A nanobody against a carph-isopro domain-containing protein from Sphingomonas profundi

The target sequence, which may be one domain of the protein: MASGLPLFTRFGGIRPMAKTLGEASSNVQDWKRRRRIPTSKQPKVLEIGNRIGLNLTAEDVMFPFPEDRPADHARKPHPDFGDMEPAR

The starting nanobody: QVQLQESGGGLVQAGGSLRLSCAASGTTVSDNVMGWYRQAPGKEREFVATILTDDTTNYADSVKGRFTISRDNAKNTVYLQMNSLKPEDTAVYYCAVFEISRSLGNELVDYWGQGTQVTVSS

Modelled complex:
């Protein structure tokens, strides 16, 4: 869904986002510079973003820049192949 | 005191068009996020469209390409242009404004109009 856009752009930029969240613009600018929403602010961002129709996931808020999402986020234990023999 | 008054609803045949208006007082439409929501009988209120303070717009997937939200700041009014209407668009449509309340610790407070009925006949 708009997953290719930074969260700040989806909120309309720094000043509109700050106004919508009830945050100082300097705080939101710091969030953008650090490329992270503080953990304590993430629930508010998610809740408010979804009230105004942005259709955000927790991941969208955790990683405001989509390119920062971990490539191995879905890393899980390698399936156990002890019962299977590789073909030769 | 924030007041929102919707108008422009009515009965329309499928494929038709309507334009809803939301006249605001006690708040400024250009300073706040404005939105349209709808509620069909027996269903929860659902998001239709928003317009952000930088004029970025967002739409529900079910209306994208058919509905357009806009505002006229001089008239302090928000519009929803609805084209290619379908029977499933039948609902009461509500205008909303989302304001930060500093007296409530910077909480986002939503104010709603009374709604306008849109009925799309097949």
């Amino acid at each position: 869904m708009a997953s290719g856009l930074p969260l700040f752009t989806r909120f309309g930029g720094i000043r509109p986002m700050a106004k919508t969240l009830g945050e100082a613009s300097s705080n939101v600018q710091d969030w953008k510079r650090r490329r992270r929403i503080p953990t304590s602010k993430q629930p508010k961002v998610l809740e408010i973003g979804n009230r105004i129709g942005l259709n955000l996931t927790a991941e969208d808020v955790m990683f405001p820049f989509p390119e920062d999402r971990p490539a191995d986020h879905a890393r899980k234990p390698h399936p156990d192949f002890g019962d299977m023999e590789p073909a030769r | 005191q924030v007041q929102l008054q919707e108008s422009g609803g009515g009965l329309v045949q499928a494929g038709g068009s309507l334009r809803l208006s939301c006249a605001a007082s006690g708040t400024t439409v250009s300073d706040n996020v404005m939105g349209w929501y709808r509620q069909a009988p027996g269903k929860e209120r659902e998001f239709v469209a928003t317009i952000l303070t930088d004029d970025t717009t967002n739409y529900a997937d079910s209306v994208k390409g058919r509905f357009t939200i806009s505002r006229d700041n001089a008239k302090n009014t928000v519009y929803l242009q609805m084209n290619s209407l379908k029977p499933e668009d039948t609902a009461v449509y509500y205008c909303a404004v989302f304001e930060i309340s500093r007296s409530l610790g910077n909480e986002l407070v939503d104010y709603w109009g009374q709604g306008t009925q849109v009925t799309v006949s097949s």

The site spans two largely helical stretches of the target, one including Phe11, Pro16 and Lys19 through Gly22, the other Ile48, Arg51 and Ile52. The binder's three complementarity-determining loops, CDR1 to CDR3, reach across both, while its framework residues Tyr37 and Phe47 meet the target's Arg51 backbone and Gly53, respectively. All structures here are predicted, and every verdict on binding comes from scoring their interfaces rather than from measurement. Each trial edits the reference, the best design so far.

Trial 1 combines Asp31Tyr in CDR1 with Leu108Gln in CDR3 and is predicted to weaken binding. In the reference, Asp31 makes a backbone hydrogen bond to target Lys19, and Leu108 lies against target Ile48 and Arg51. A polar glutamine may suit that surface poorly, but the variant cannot be placed reliably and neither edit is isolated.

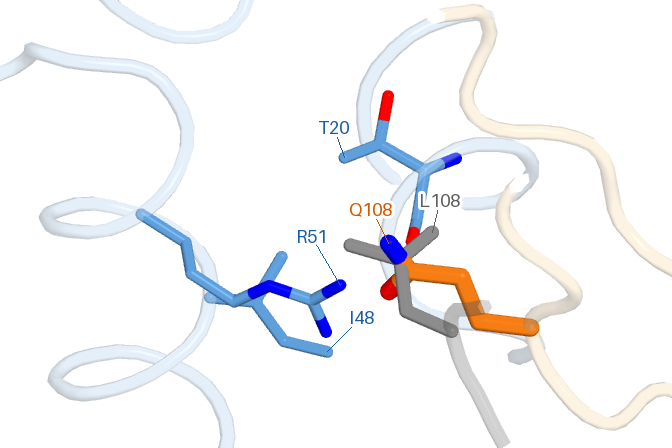
Leu108Gln near target Thr20, Ile48 and Arg51, with the old side chain gray, the new one orange and target residues blue. Only one of the repeated predictions is pictured each time, with dashes for its possible hydrogen bonds; the text counts only contacts that most of the models share.

Trial 2 pairs Asp54Gly in CDR2 with Leu108Phe, and predicted binding is greatly improved. Asp54 rests on target Gly12 and Pro16, whereas glycine only grazes Pro16. Phe108 keeps leucine's contacts with target Ile48 and Arg51, though not its backbone hydrogen bond to Arg51, and binder Val33 gains contact with target Thr20. Removing a charge from a nonpolar surface may help, as may the broader ring, but the credit cannot be divided. Both edits enter the reference.

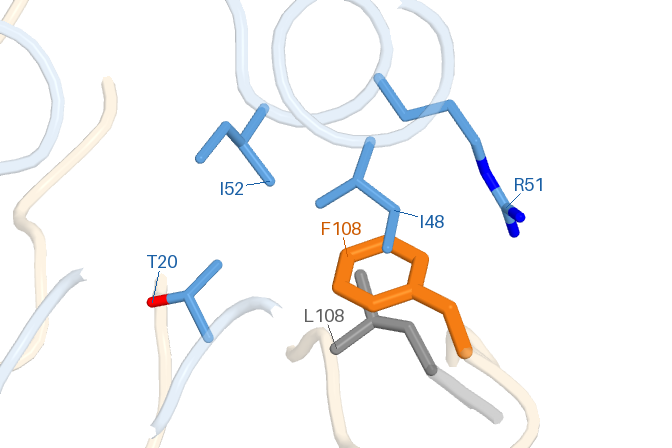
Leu108Phe with target Thr20, Ile48, Arg51 and Ile52.

Trial 3, Asp110Trp in CDR3, is computed to be strongly unfavorable. The indole lies against target Arg51 and Ile52 but cannot reproduce aspartate's salt bridge to Arg51. The binder shifts, and its other losses include the salt bridge that Asp31 makes with target Lys19 in the reference. Added bulk seems a poor substitute for the charge pair.

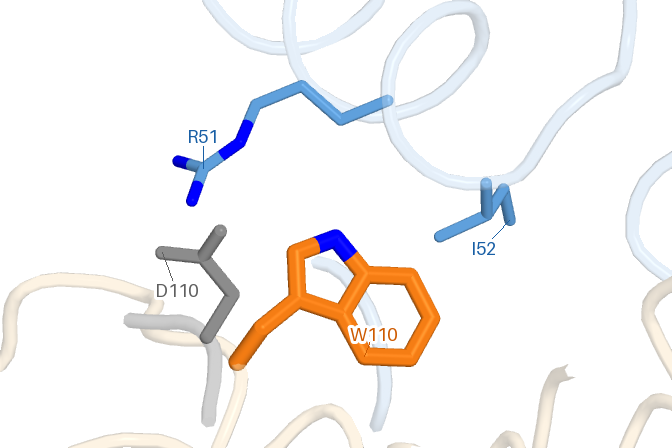
Asp110Trp beside target Arg51 and Ile52.

Trial 4 introduces Asp31Phe and Val33Ile in CDR1 and scores far below the reference. Ile33 touches target Thr20 and Ile52 just as valine does, while Phe31 trades the salt bridge with target Lys19 for a glancing contact. The lost charge pair is the likelier cause, although the edits are not tested separately.

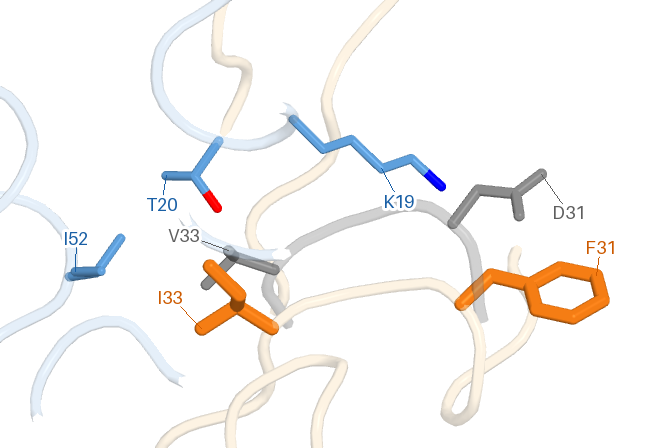
Val33Ile and Asp31Phe with target Lys19, Thr20 and Ile52.

In trial 5, Phe108Trp is expected to hurt binding. Tryptophan keeps target Ile48, exchanges Arg51 for Ile52 and hydrogen-bonds to the backbone of Thr20. However, binder Phe98 loses target Ile52, and binder Ile100 loses target Leu21. The larger ring may win its contacts at its neighbors' expense.

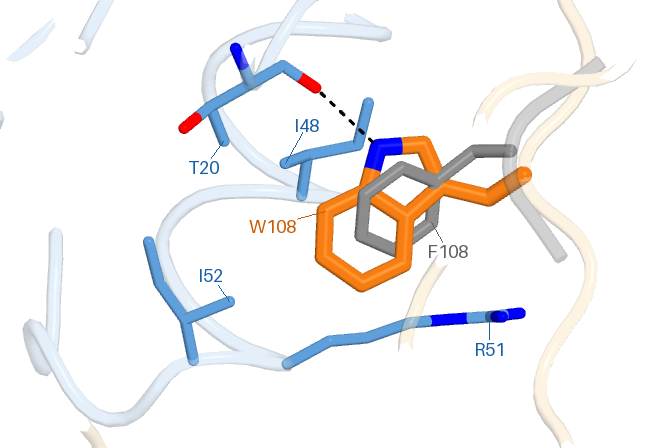
Phe108Trp among target Thr20, Ile48, Arg51 and Ile52.

Trial 6, Phe98Gln in CDR3, is predicted to weaken binding greatly. Phe98 rests on target Ile52, a hydrophobic pairing that a polar amide would imitate poorly. The variant has no dependable modelled position, so this explanation rests on the old contact alone.

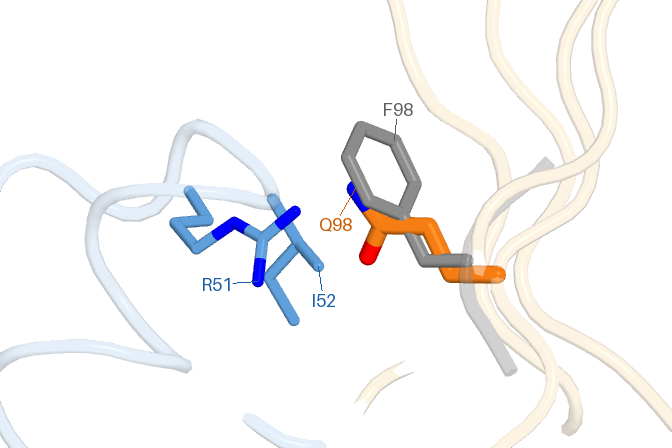
Phe98Gln near target Arg51 and Ile52.

With Gly54Met in trial 7, predicted binding is sharply reduced. Methionine lies against target Pro16, which glycine hardly reaches, so the contacts do not explain the result. The loop may prefer a small residue here.

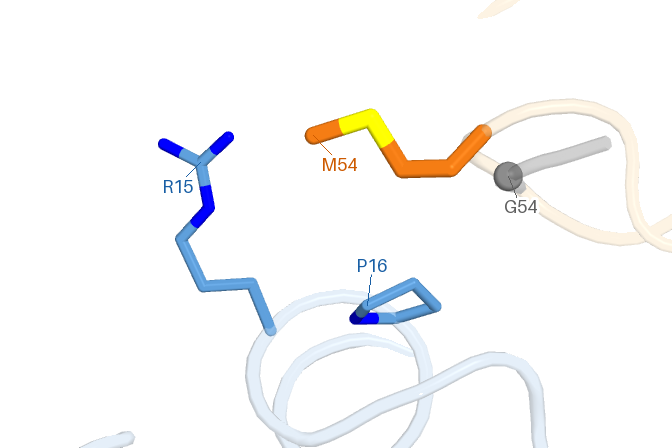
Gly54Met beside target Arg15 and Pro16.

Trial 8, Ile100Thr in CDR3, leaves predicted binding essentially unchanged. Isoleucine covers target Thr20, Leu21 and Gly22, whereas threonine hydrogen-bonds to the Thr20 backbone. Binder Phe98 and Asn106 gain contacts, while Asp31 loses its salt bridge and Val33 loses target Thr20. The changes appear to cancel, and the reference keeps isoleucine.

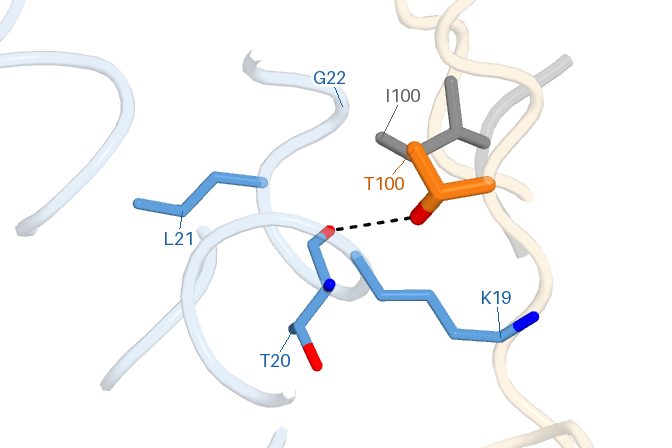
Ile100Thr with target Lys19, Thr20, Leu21 and Gly22.

In trial 9, Phe108Tyr scores far below the reference. The ring still meets target Ile48 and Arg51, but the salt bridge between binder Asp110 and target Arg51 disappears. One added hydroxyl may be enough to disturb this neighboring charge pair.

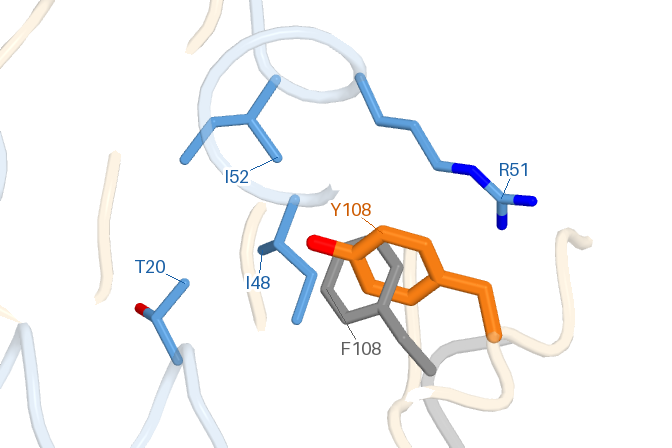
Phe108Tyr among target Thr20, Ile48, Arg51 and Ile52.

Trial 10, Phe108Lys, is computed to be highly unfavorable. Lysine keeps target Ile48 and forms a salt bridge with Glu47, but gives up Arg51, and binder Ile100 loses target Leu21. A new charge pair apparently cannot replace a nonpolar ring, particularly when it brings a positive charge near an arginine.

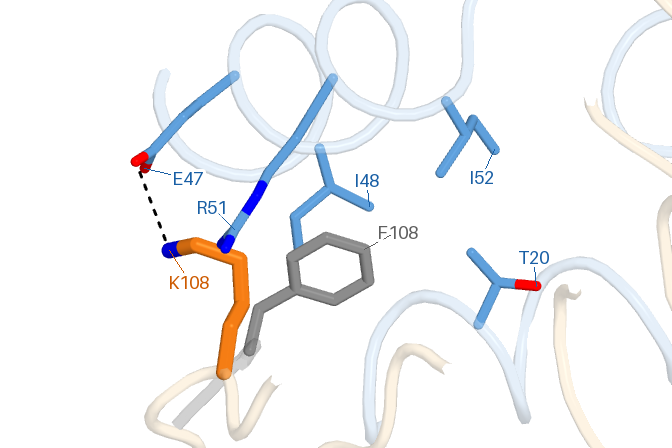
Phe108Lys with target Glu47, Ile48 and Arg51.

Ile100Lys, in trial 11, is expected to hurt binding severely. No reliable arrangement of the complex emerges. Since threonine is tolerated, the surface from target Thr20 to Gly22 probably accepts some polarity but not lysine's length or charge.

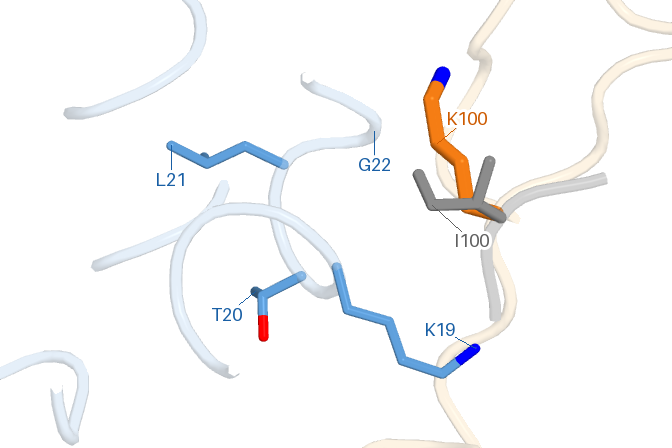
Ile100Lys near target Lys19, Thr20, Leu21 and Gly22.

Trial 12 combines Gly54Ser with Asp110Glu and scores about level with the reference. Serine makes fuller contact than glycine, reaching target Gly12 and Pro16, while glutamate preserves the salt bridge to target Arg51. Both conservative edits seem tolerated, though opposing effects could be cancelling. Neither is carried forward.

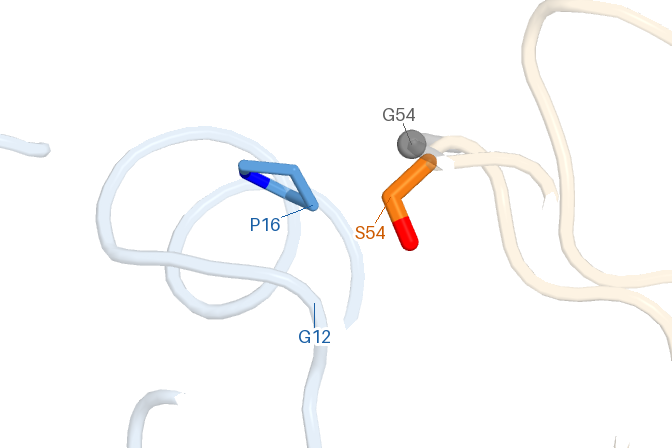
Gly54Ser beside target Gly12 and Pro16.

Trial 13, Thr50Asn in CDR2, is predicted to strengthen binding. Asparagine retains threonine's hydrogen bond to the backbone of target Ile52 but no longer presses against that residue, and binder Phe98 gains contact with target Arg51. The amide may supply the bond while letting the ring settle more fully. Asn50 joins the reference.

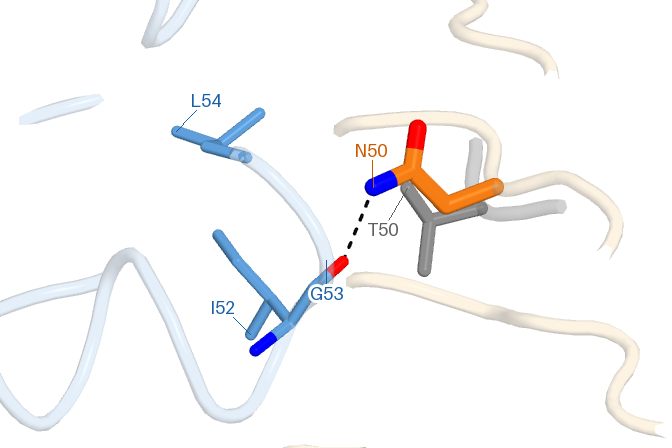
Thr50Asn with target Ile52, Gly53 and Leu54.

In trial 14, Thr53Ile in CDR2 is computed to be favorable. Threonine only brushes target Pro16, Lys19 and Thr20, whereas isoleucine sits against Pro16 and Lys19. A proline ring and the hydrocarbon stem of a lysine both offer nonpolar surface, which plausibly suits the larger, hydrophobic side chain. The reference takes up Ile53.

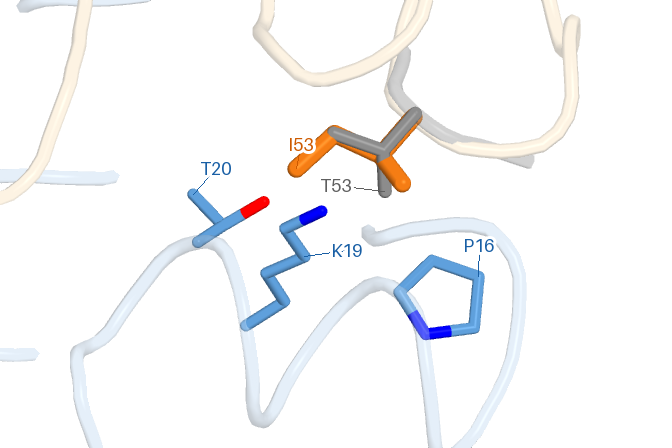
Thr53Ile near target Pro16, Lys19 and Thr20.

With Phe98Gly in trial 15, predicted binding is greatly reduced. The reference ring now lies against both target Arg51 and Ile52, and without it the binder cannot be positioned with confidence. Together with the glutamine result, this suggests a need for a large nonpolar side chain.

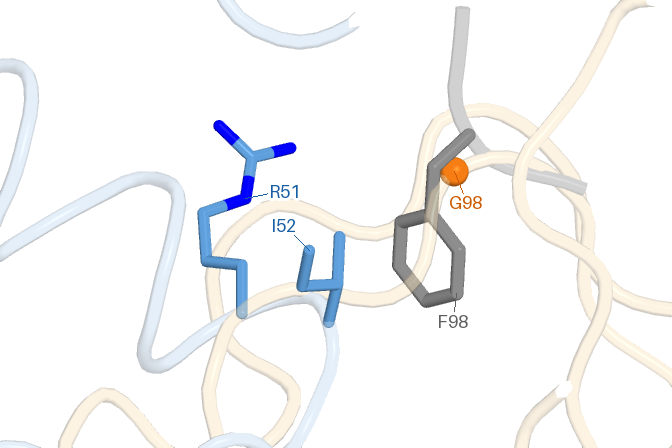
Phe98Gly laid onto the reference pose, with target Arg51 and Ile52.

Trial 16 pairs Leu52Asp with Gly54Ala in CDR2 and is expected to hurt binding badly. In the reference, binder Leu52 leans on target Phe11, and a carboxylate would be a poor partner for that ring. The variant's placement is uncertain, however, and a contribution from alanine cannot be excluded.

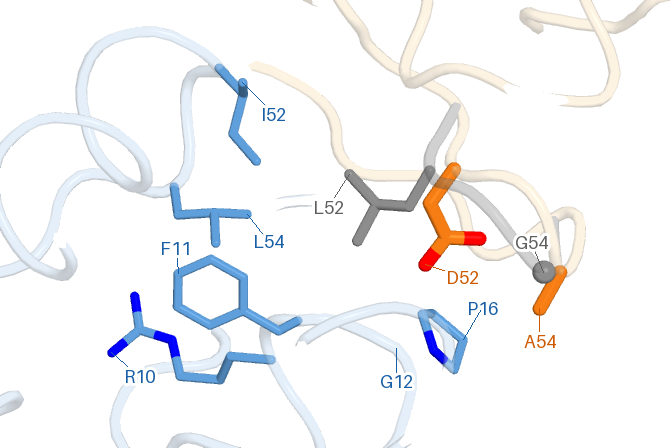
Leu52Asp and Gly54Ala laid onto the reference pose, with target Phe11, Gly12, Pro16 and Ile52.

Trial 17, Ile53Ser, scores below the reference. Like the original threonine, serine only skims target Pro16, Lys19 and Thr20. This supports the inference that isoleucine contributes through its nonpolar reach.

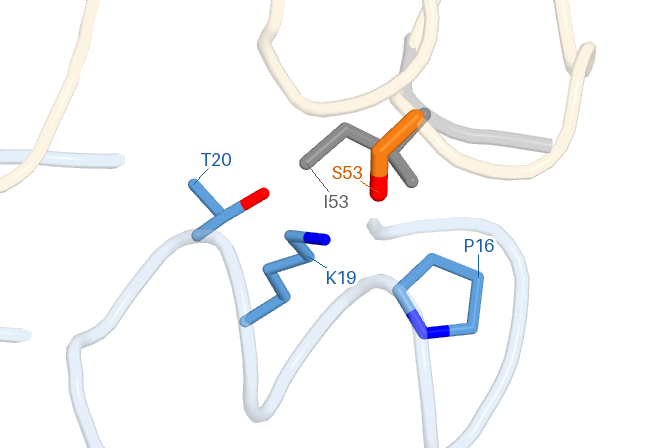
Ile53Ser near target Pro16, Lys19 and Thr20.

The best design overall comes from trial 14. It carries Thr50Asn, Thr53Ile, Asp54Gly and Leu108Phe, has a confidently modelled interface and is predicted to bind far better than the starting nanobody.

Its sequence: QVQLQESGGGLVQAGGSLRLSCAASGTTVSDNVMGWYRQAPGKEREFVANILIGDTTNYADSVKGRFTISRDNAKNTVYLQMNSLKPEDTAVYYCAVFEISRSLGNEFVDYWGQGTQVTVSS

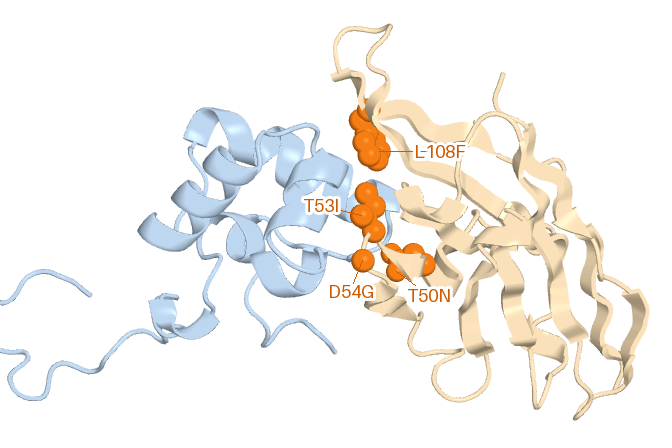
The final complex, with the target pale blue, the binder pale orange and side chains that differ from the start as orange spheres.

Against this target, the predictions favor nonpolar contacts flanked by acidic residues. Binder Phe98 and Phe108 together cover the patch formed by target Ile48, Arg51 and Ile52, with support from binder Val33. Binder Leu52 meets target Phe11, and binder Ile53 meets target Pro16 and Lys19. Binder Asp31 and Asp110 pair with target Lys19 and Arg51, respectively, and glutamate appears acceptable at 110. Asparagine is preferred to threonine at binder position 50, where it bonds to the target backbone. Position 54 seems best kept small, and 100 accepts isoleucine or threonine.

The predictions disfavor aromatic rings in place of the acids, removal of the ring at 98, lysine at 100, small polar residues at 53 and probably an acid at 52. Position 108 is especially selective: tryptophan, tyrosine and lysine all score below phenylalanine, even where they add a hydrogen bond or salt bridge, and each comes with the loss of a contact elsewhere in the interface.